# Reshaping a minibinder against a DUF982 protein, round by round

A phenylalanine near the end of a target helix was the landmark of this site, its aromatic ring surrounded by side chains from the starting binder. The target was a DUF982 domain-containing protein from Aminobacter, possibly a single domain of it, and the binder was an 82-residue miniprotein. Every structure here was modelled, and every verdict on binding is a prediction drawn from the modelled interface, not a measurement.

Target sequence: MEDEPFDTPVLVQLGAVDEIRSVASTQEAAEYLLFRWPRATGPNFVTATEACLAVLQGTKETSHARSAFEEAAREVGILIVSKM

Starting binder sequence: NKKKRELREAKERLEELMKRLEKIVKKNSKNGRLMRFLRRIFRSAHDRLERIEDNDDDDDEIEAMIARLKRFADIIEKIIAQ

Predicted structure:
Amino acid sequence: MEDEPFDTPVLVQLGAVDEIRSVASTQEAAEYLLFRWPRATGPNFVTATEACLAVLQGTKETSHARSAFEEAAREVGILIVSKM
Amino acid sequence: NKKKRELREAKERLEELMKRLEKIVKKNSKNGRLMRFLRRIFRSAHDRLERIEDNDDDDDEIEAMIARLKRFADIIEKIIAQ
Repeated sequence: MEDEPFDTPVLVQLGAVDEIRSVASTQEAAEYLLFRWPRATGPNFVTATEACLAVLQGTKETSHARSAFEEAAREVGILIVSKM
Repeated sequence: NKKKRELREAKERLEELMKRLEKIVKKNSKNGRLMRFLRRIFRSAHDRLERIEDNDDDDDEIEAMIARLKRFADIIEKIIAQ
């Protein structure tokens, strides 16, 4: 199976205020968690990493990873809420 | 130094767990997507470690990478145990 995109990307602010990233798939989310996450110690970080790997295993739906990743981003204060 | 050794040990633990998981996945033949992702992630982690070993001045970056590698390894170990 190819990497299924999220229904709607999750917007996160990494580093400086001007660095906004659009995270649009489970593989991208897992990469951010491993390589770019500001704090690897919260329960939502662990849950999001577990969710992403479960989706890549095929045991959970892509929406599961998106929801968990969004909560991990909220936990560390980098989630950008966009009104469109 | 001590932090670089810890980082190398965390990377080696993750590599061993990924090899064990690869054997399990190959036996089930269902999830090449996970294994392609994990191989790419390990290669990226290896490249980052080489940059850190060439640069001796960022203990905070090293600690952050150790923590993330340990969490990923813990999760992969849980997957293997299932």

That phenylalanine, target F35, met binder I41, S44, A45 and R48 from helix 2, along with M65 and R68 from helix 3. Target L34, L53 and L56 offered more nonpolar surface, bordered by the acidic E31 and E50 and the polar Q57.

In each round, a script made one or two substitutions in the working design, meaning the best binder up to that point, and the result was compared with that design. All substitutions refer to the binder.

## Round 1: I76L

Here I76L kept predicted binding about steady. In helix 3, binder I76 had only grazed target L53, whereas leucine, the same size but branched farther from the backbone, settled against it. Elsewhere, binder M65 and R68 stopped packing against target F35, and binder F72 left target T49. The local gain may have been offset by these losses, and the starting binder remained the working design.

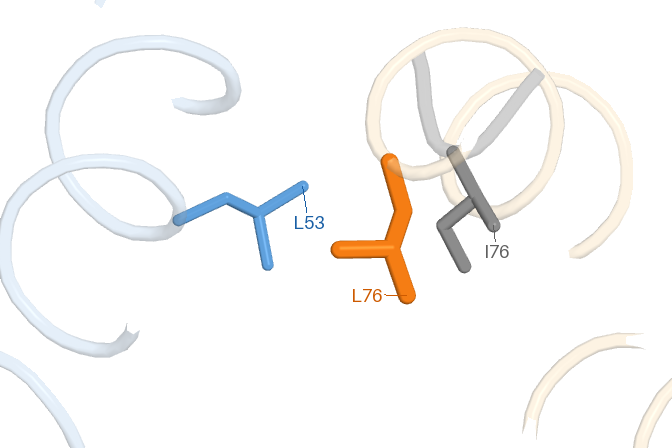
I76L is shown beside target L53, with the old side chain in gray, the new one in orange and the target residue in blue. These views use one predicted model apiece and draw its polar contacts as dashes; the discussion ignores those that don't recur across predictions.

## Round 2: R33H and L34S

R33H with L34S seemed to diminish predicted affinity. Both positions lay in helix 2. Binder R33 had hydrogen-bonded to the backbone of target E2 and rested on target L56; histidine instead lay against E2 and bonded to the backbone of target D3. Binder L34 had covered target L56 and Q57, while serine offered only a hydrogen bond to the L56 backbone. Binder F37 also lost touch with target E31.

Uncovering a target leucine was a plausible cost, although the two substitutions could not be judged separately. Neither was kept.

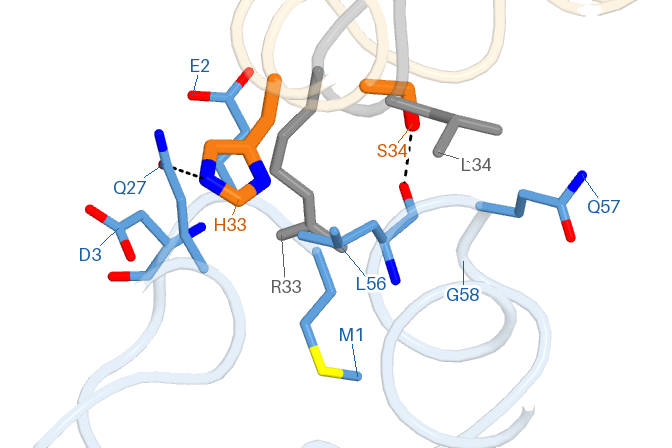
R33H and L34S are shown near target E2, D3, L56 and Q57.

## Round 3: N31M and I75S

Per the model, binding moved downward after N31M and I75S. Binder N31, in the loop before helix 2, had hydrogen-bonded to the backbone of target L56 and Q57. Methionine, which lacks asparagine's amide, merely brushed Q57. In helix 3, binder I75 had lain across target T49, E50 and L53, and the short serine scarcely reached them.

Binder F37 and R68 also lost their packing with target E31 and F35, respectively. Either the missing hydrogen bonds or the thinner packing could have been responsible, and the pair was dropped.

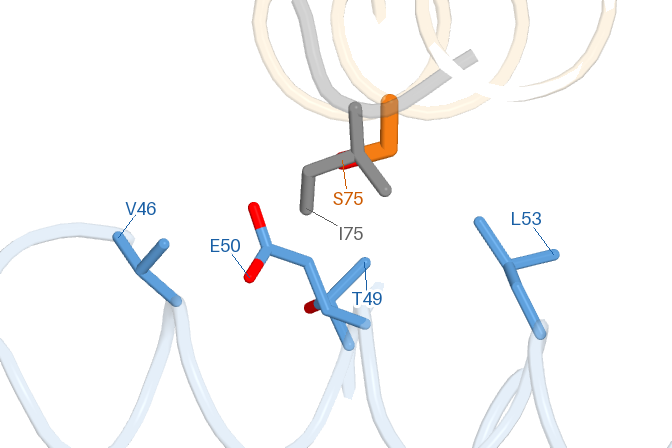
I75S is shown facing target V46, T49, E50 and L53.

## Round 4: L34M and I75R

Once the binder acquired L34M and I75R, the complex was predicted to be more stable. At binder position 34, methionine kept leucine's contacts with target L56 and Q57 and extended to target L53, as its longer, flexible chain might allow. At position 75, arginine gave up isoleucine's contact with L53 but lay along target V46 and T49 and formed a salt bridge with target E50. Arginine can do both because its charge sits at the end of a hydrocarbon stem.

Binder L69 now met target L34 and F35, and binder I76 met target L53, while F37 and R68 of the binder lost some packing. This round could not divide the credit, and both substitutions entered the working design.

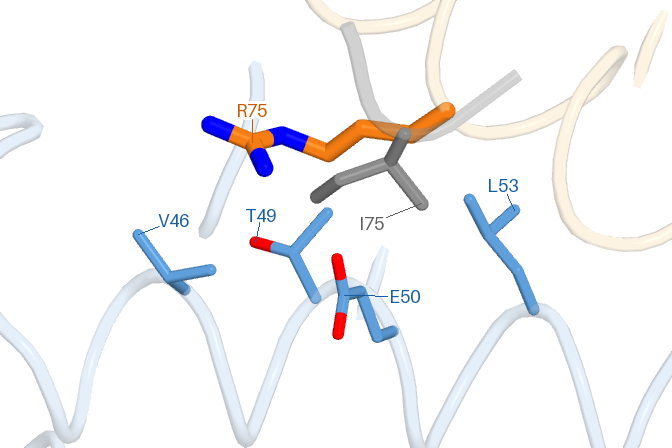
I75R is shown with target V46, T49, E50 and L53.

## Round 5: M34P

With M34P, the modelled complex seemed far more loosely bound. Binder M34 had covered target L53, L56 and Q57, but the proline variant could not be placed on the target with confidence, so its contacts were unknown. Proline has little reach and no backbone hydrogen to donate, so it may have both removed packing and disturbed helix 2. The methionine stayed.

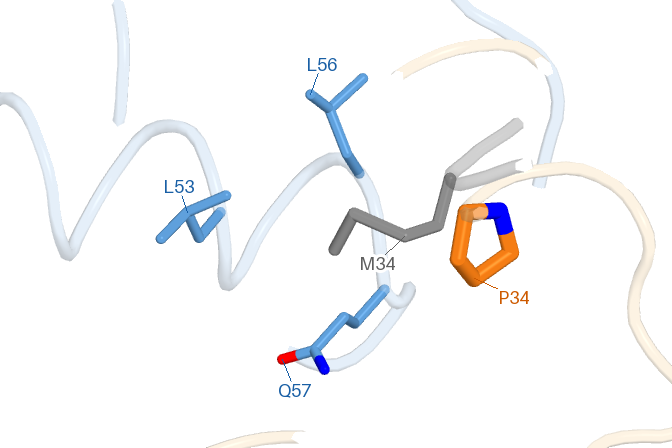
M34P is shown alongside target L53, L56 and Q57.

## Round 6: I41V and S44T

I41V and S44T together yielded a binder predicted to be roughly equivalent to the working design. In helix 2, valine at position 41 touched target L34 and F35 just as isoleucine had, and threonine at 44 rested on F35 as serine had. Binder F37 regained contact with target E31. This patch apparently tolerated one carbon fewer at the first position and one more at the second, but the working design stayed as it was.

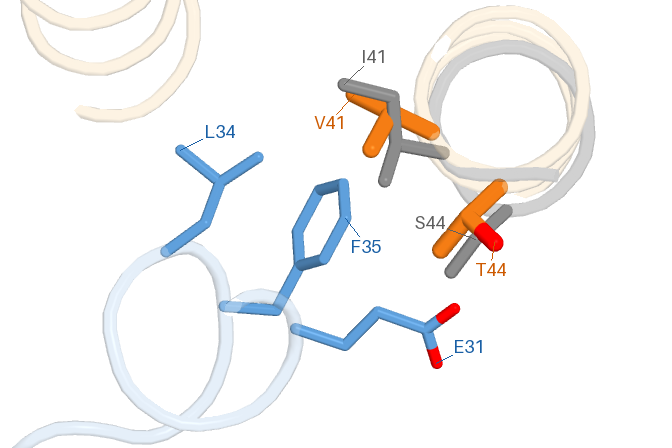
I41V and S44T are shown next to target E31, L34 and F35.

## Round 7: I80V

Here I80V raised predicted binding. Near the end of helix 3, binder I80 had made only glancing contact with target Q57, while valine packed against it. A smaller side chain may have let the helix end sit closer, though the contacts alone did not show why. Because it was made alone, this substitution could be credited with the gain, and V80 joined M34 and R75 in the working design.

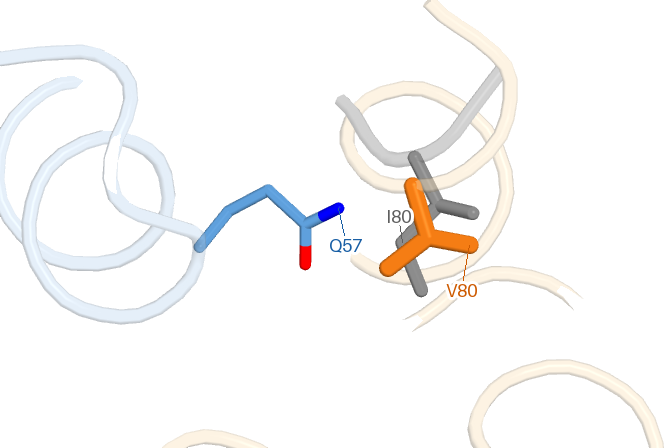
I80V is shown beside target Q57.

## Round 8: R33H and F37H

R33H combined with F37H seemed to diminish predicted affinity severely. In the working design, binder R33 lay against target D3 and E4 and formed a salt bridge with E4, while binder F37 spanned target Q27, A30, L53 and L56. The variant gave no trustworthy placement on the target.

Histidine is mostly uncharged at neutral pH and is more polar than phenylalanine, so it may have suited neither the acidic terminus nor the leucine patch. Both substitutions were discarded.

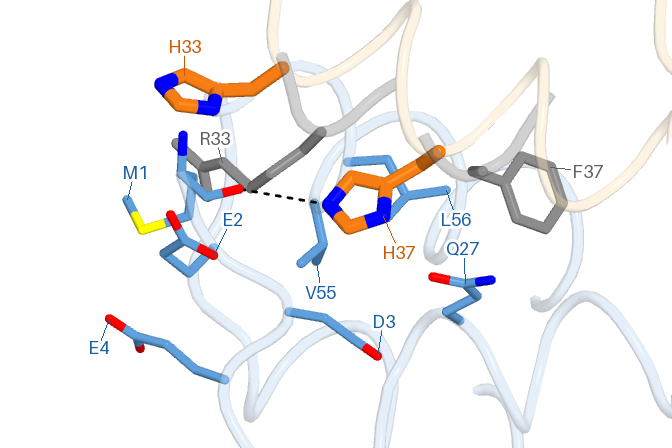
R33H and F37H are shown near target D3, E4, Q27 and L56.

## Round 9: S44L and R75I

After S44L and R75I, modelled binding moved neither up nor down to any clear degree. Leucine at binder position 44 kept serine's contact with target F35 but could not keep its hydrogen bond to target E31. Isoleucine at 75 traded arginine's salt bridge with target E50 and contact with V46 for packing on E50 and L53, still touching T49.

Among other shifts, binder R33 left target E4, and binder R33 and R71 bonded to the backbone of target V55 and A40, respectively. The outcome suggested that the salt bridge from position 75 was dispensable, though S44L might have masked a cost. The working design was unchanged.

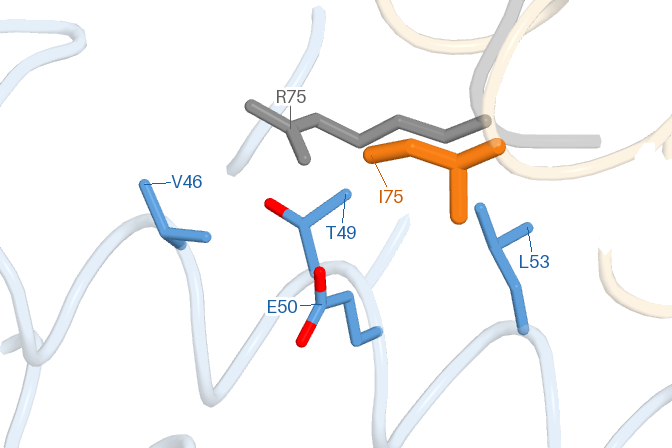
R75I is shown opposite target V46, T49, E50 and L53.

## Round 10: A45M and R48H

With A45M and R48H in the binder, the complex was expected to be less stable. Both helix 2 positions had rested on target F35. Methionine at 45 still did so but found no new partner, and histidine at 48 made no lasting contact. Binder R33 also switched its salt bridge from target E4 to D3.

Methionine may have crowded a space suited to alanine, or the shorter histidine may have left the ring less covered. The pair was rejected.

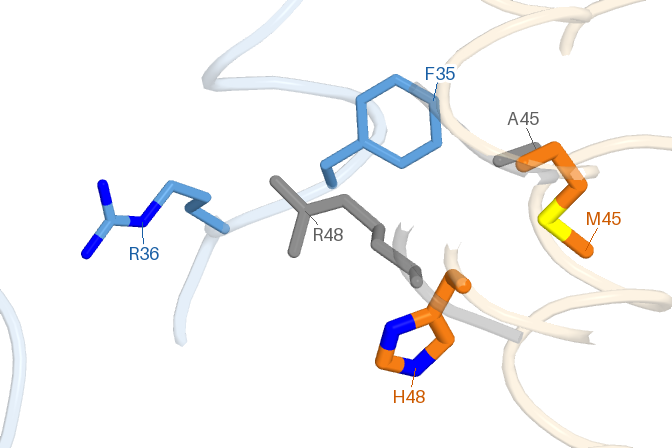
A45M and R48H are shown near target F35 and R36.

## Round 11: E16R

With E16R, the complex seemed about as tightly bound in the model. Binder position 16 lay in helix 1, and neither glutamate nor arginine there held any contact with the target. Reversing a charge away from the interface apparently mattered little, and E16 was retained.

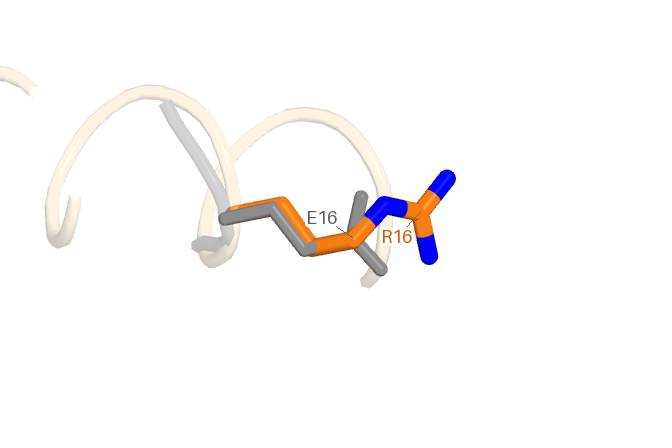
E16R is shown with no target residue close enough to draw.

## Round 12: M34L and F72W

M34L and F72W, applied together, yielded a much looser predicted binder. Leucine at binder position 34 kept target L56 and Q57 but lost methionine's reach to L53. In helix 3, tryptophan at 72 touched the same target residues as phenylalanine had: A30, L34, T49 and L53.

Binder N28 lost its hydrogen bond to target Q57 and binder R33 left target E4, although binder R68 and R71 gained contacts at target A40. The bulkier ring may have shifted the binder without finding new partners, but the return to leucine could also have contributed. Neither was carried forward.

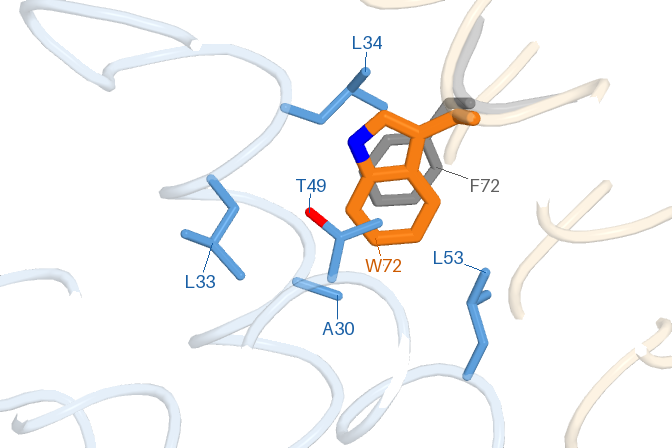
F72W is shown among target A30, L33, L34, T49 and L53.

## Round 13: N28M and I79K

Here N28M and I79K sharply lowered predicted binding. Binder N28, in helix 1, had hydrogen-bonded through its backbone to target Q57, and binder I79, in helix 3, had covered target L53 and Q57. The variant had no reliable bound arrangement to inspect.

Methionine could in principle have kept a backbone bond, which made a charged lysine against L53 the more obvious suspect, though that remained an inference. The working design kept N28 and I79.

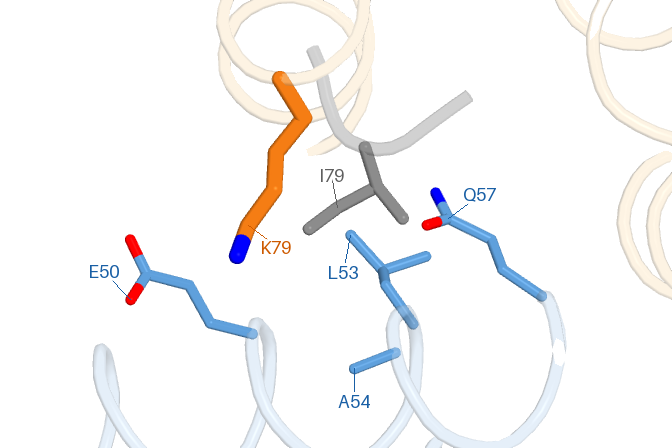
I79K is shown near target E50, L53, A54 and Q57.

## Round 14: R48Y and F72I

R48Y with F72I seemed to diminish modelled affinity greatly. Tyrosine at binder position 48 did not hold arginine's contact with target F35. Isoleucine at 72 reached only target L34, abandoning A30, T49 and L53. Binder A45 also left target F35, and binder R33 left target E4.

Together with round 12, this suggested that phenylalanine was a good size for position 72, with isoleucine too short and tryptophan too bulky, although neither was tested alone. The pair was set aside.

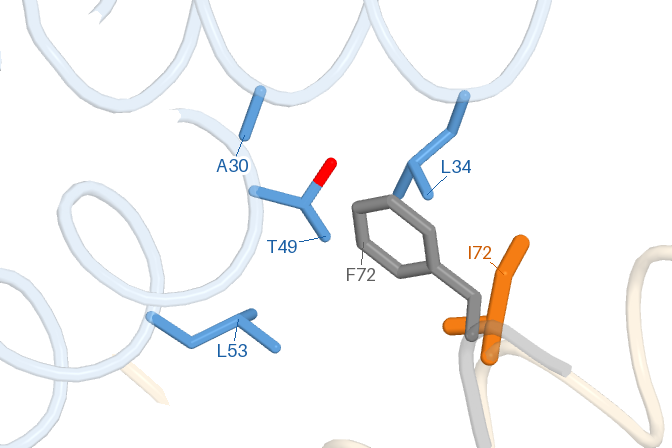
F72I is shown with target A30, L34, T49 and L53.

## Round 15: F37Y

Per the model, binding moved downward after F37Y. Tyrosine at binder position 37 kept phenylalanine's contacts with target Q27, A30 and L56 and added a hydrogen bond to the A30 backbone, but it lost target L53. Accommodating the hydroxyl may have pulled the ring off that leucine, a cost the new bond apparently did not repay. A preference for a purely nonpolar ring would also fit the histidine variant of round 8. F37 stayed.

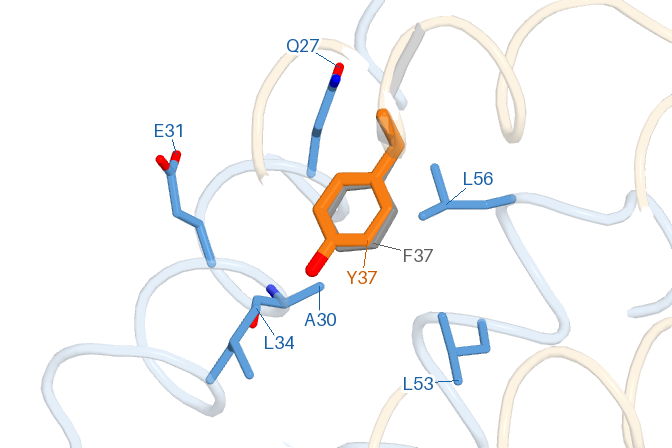
F37Y is shown among target Q27, A30, E31, L34, L53 and L56.

## Round 16: S44R and A81R

When the binder acquired S44R and A81R, the modelled complex became more stable. Arginine at position 44 kept serine's contact with target F35 and turned the hydrogen bond with target E31 into a salt bridge. At position 81, near the end of helix 3, neither alanine nor arginine engaged the target steadily.

Binder S29 and N31 gained hydrogen bonds to target Q57 and the L56 backbone, respectively. Binder K78 paired with target E50, while binder R48 left target F35. Position 44 offered the more direct explanation, but no variant isolated it, and both substitutions were kept.

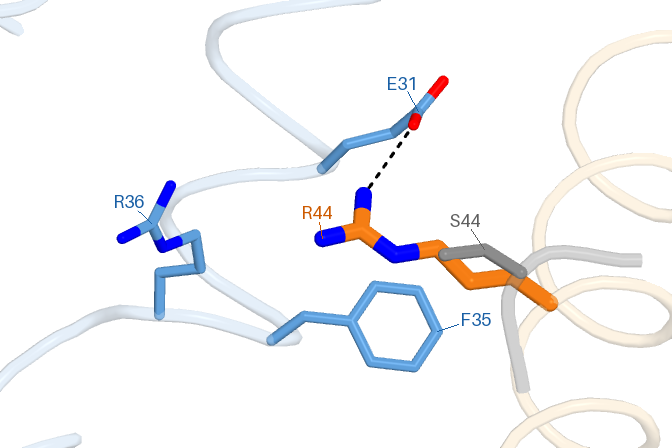
S44R is shown beside target E31, F35 and R36.

## The final design and what the target wants

The round 16 design was the best overall, carrying L34M, S44R, I75R, I80V and A81R. It was predicted to bind far better than the starting binder, and its interface was modelled with confidence.

Final binder sequence: NKKKRELREAKERLEELMKRLEKIVKKNSKNGRMMRFLRRIFRRAHDRLERIEDNDDDDDEIEAMIARLKRFADRIEKIVRQ

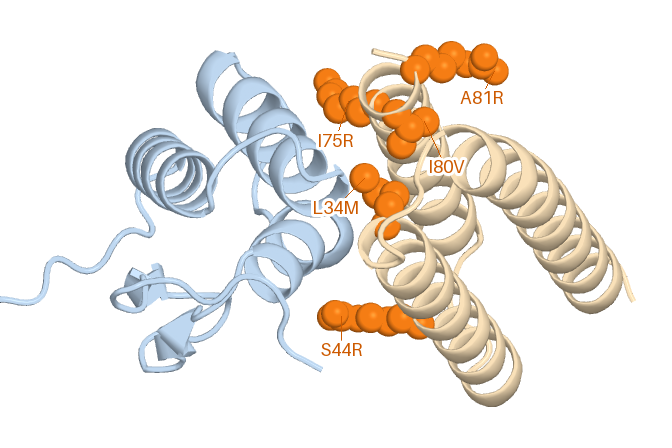
The final complex is shown with the target in pale blue, the binder in pale orange and the side chains that differ from the start as orange spheres.

The predictions favored close nonpolar coverage of target L53 and its neighbors, supplied by a flexible methionine at binder position 34, phenylalanines at 37 and 72, and isoleucine at 79. A compact valine at 80 suited target Q57. Around target F35, they supported an aliphatic residue at binder position 41 and keeping alanine at 45.

At the edges, the predictions favored polar and positive side chains. Binder S29 and N31 supplied hydrogen bonds around target L56 and Q57. Binder R33 and R36 paired with target E4 and D3, binder R40 and R44 with target E31, and binder K78 with target E50. Position 75 seemed to need enough length to reach target T49, with either arginine or isoleucine serving; R75 ended up packing there without its earlier salt bridge.

The clearest things to avoid, according to the predictions, were proline at binder position 34 and tyrosine at 37. Paired substitutions also cautioned, less conclusively, against serine at 34 or 75, histidine at 33 or 37, lysine at 79, removing the amide at 31, replacing R48 with a ring, and resizing F72.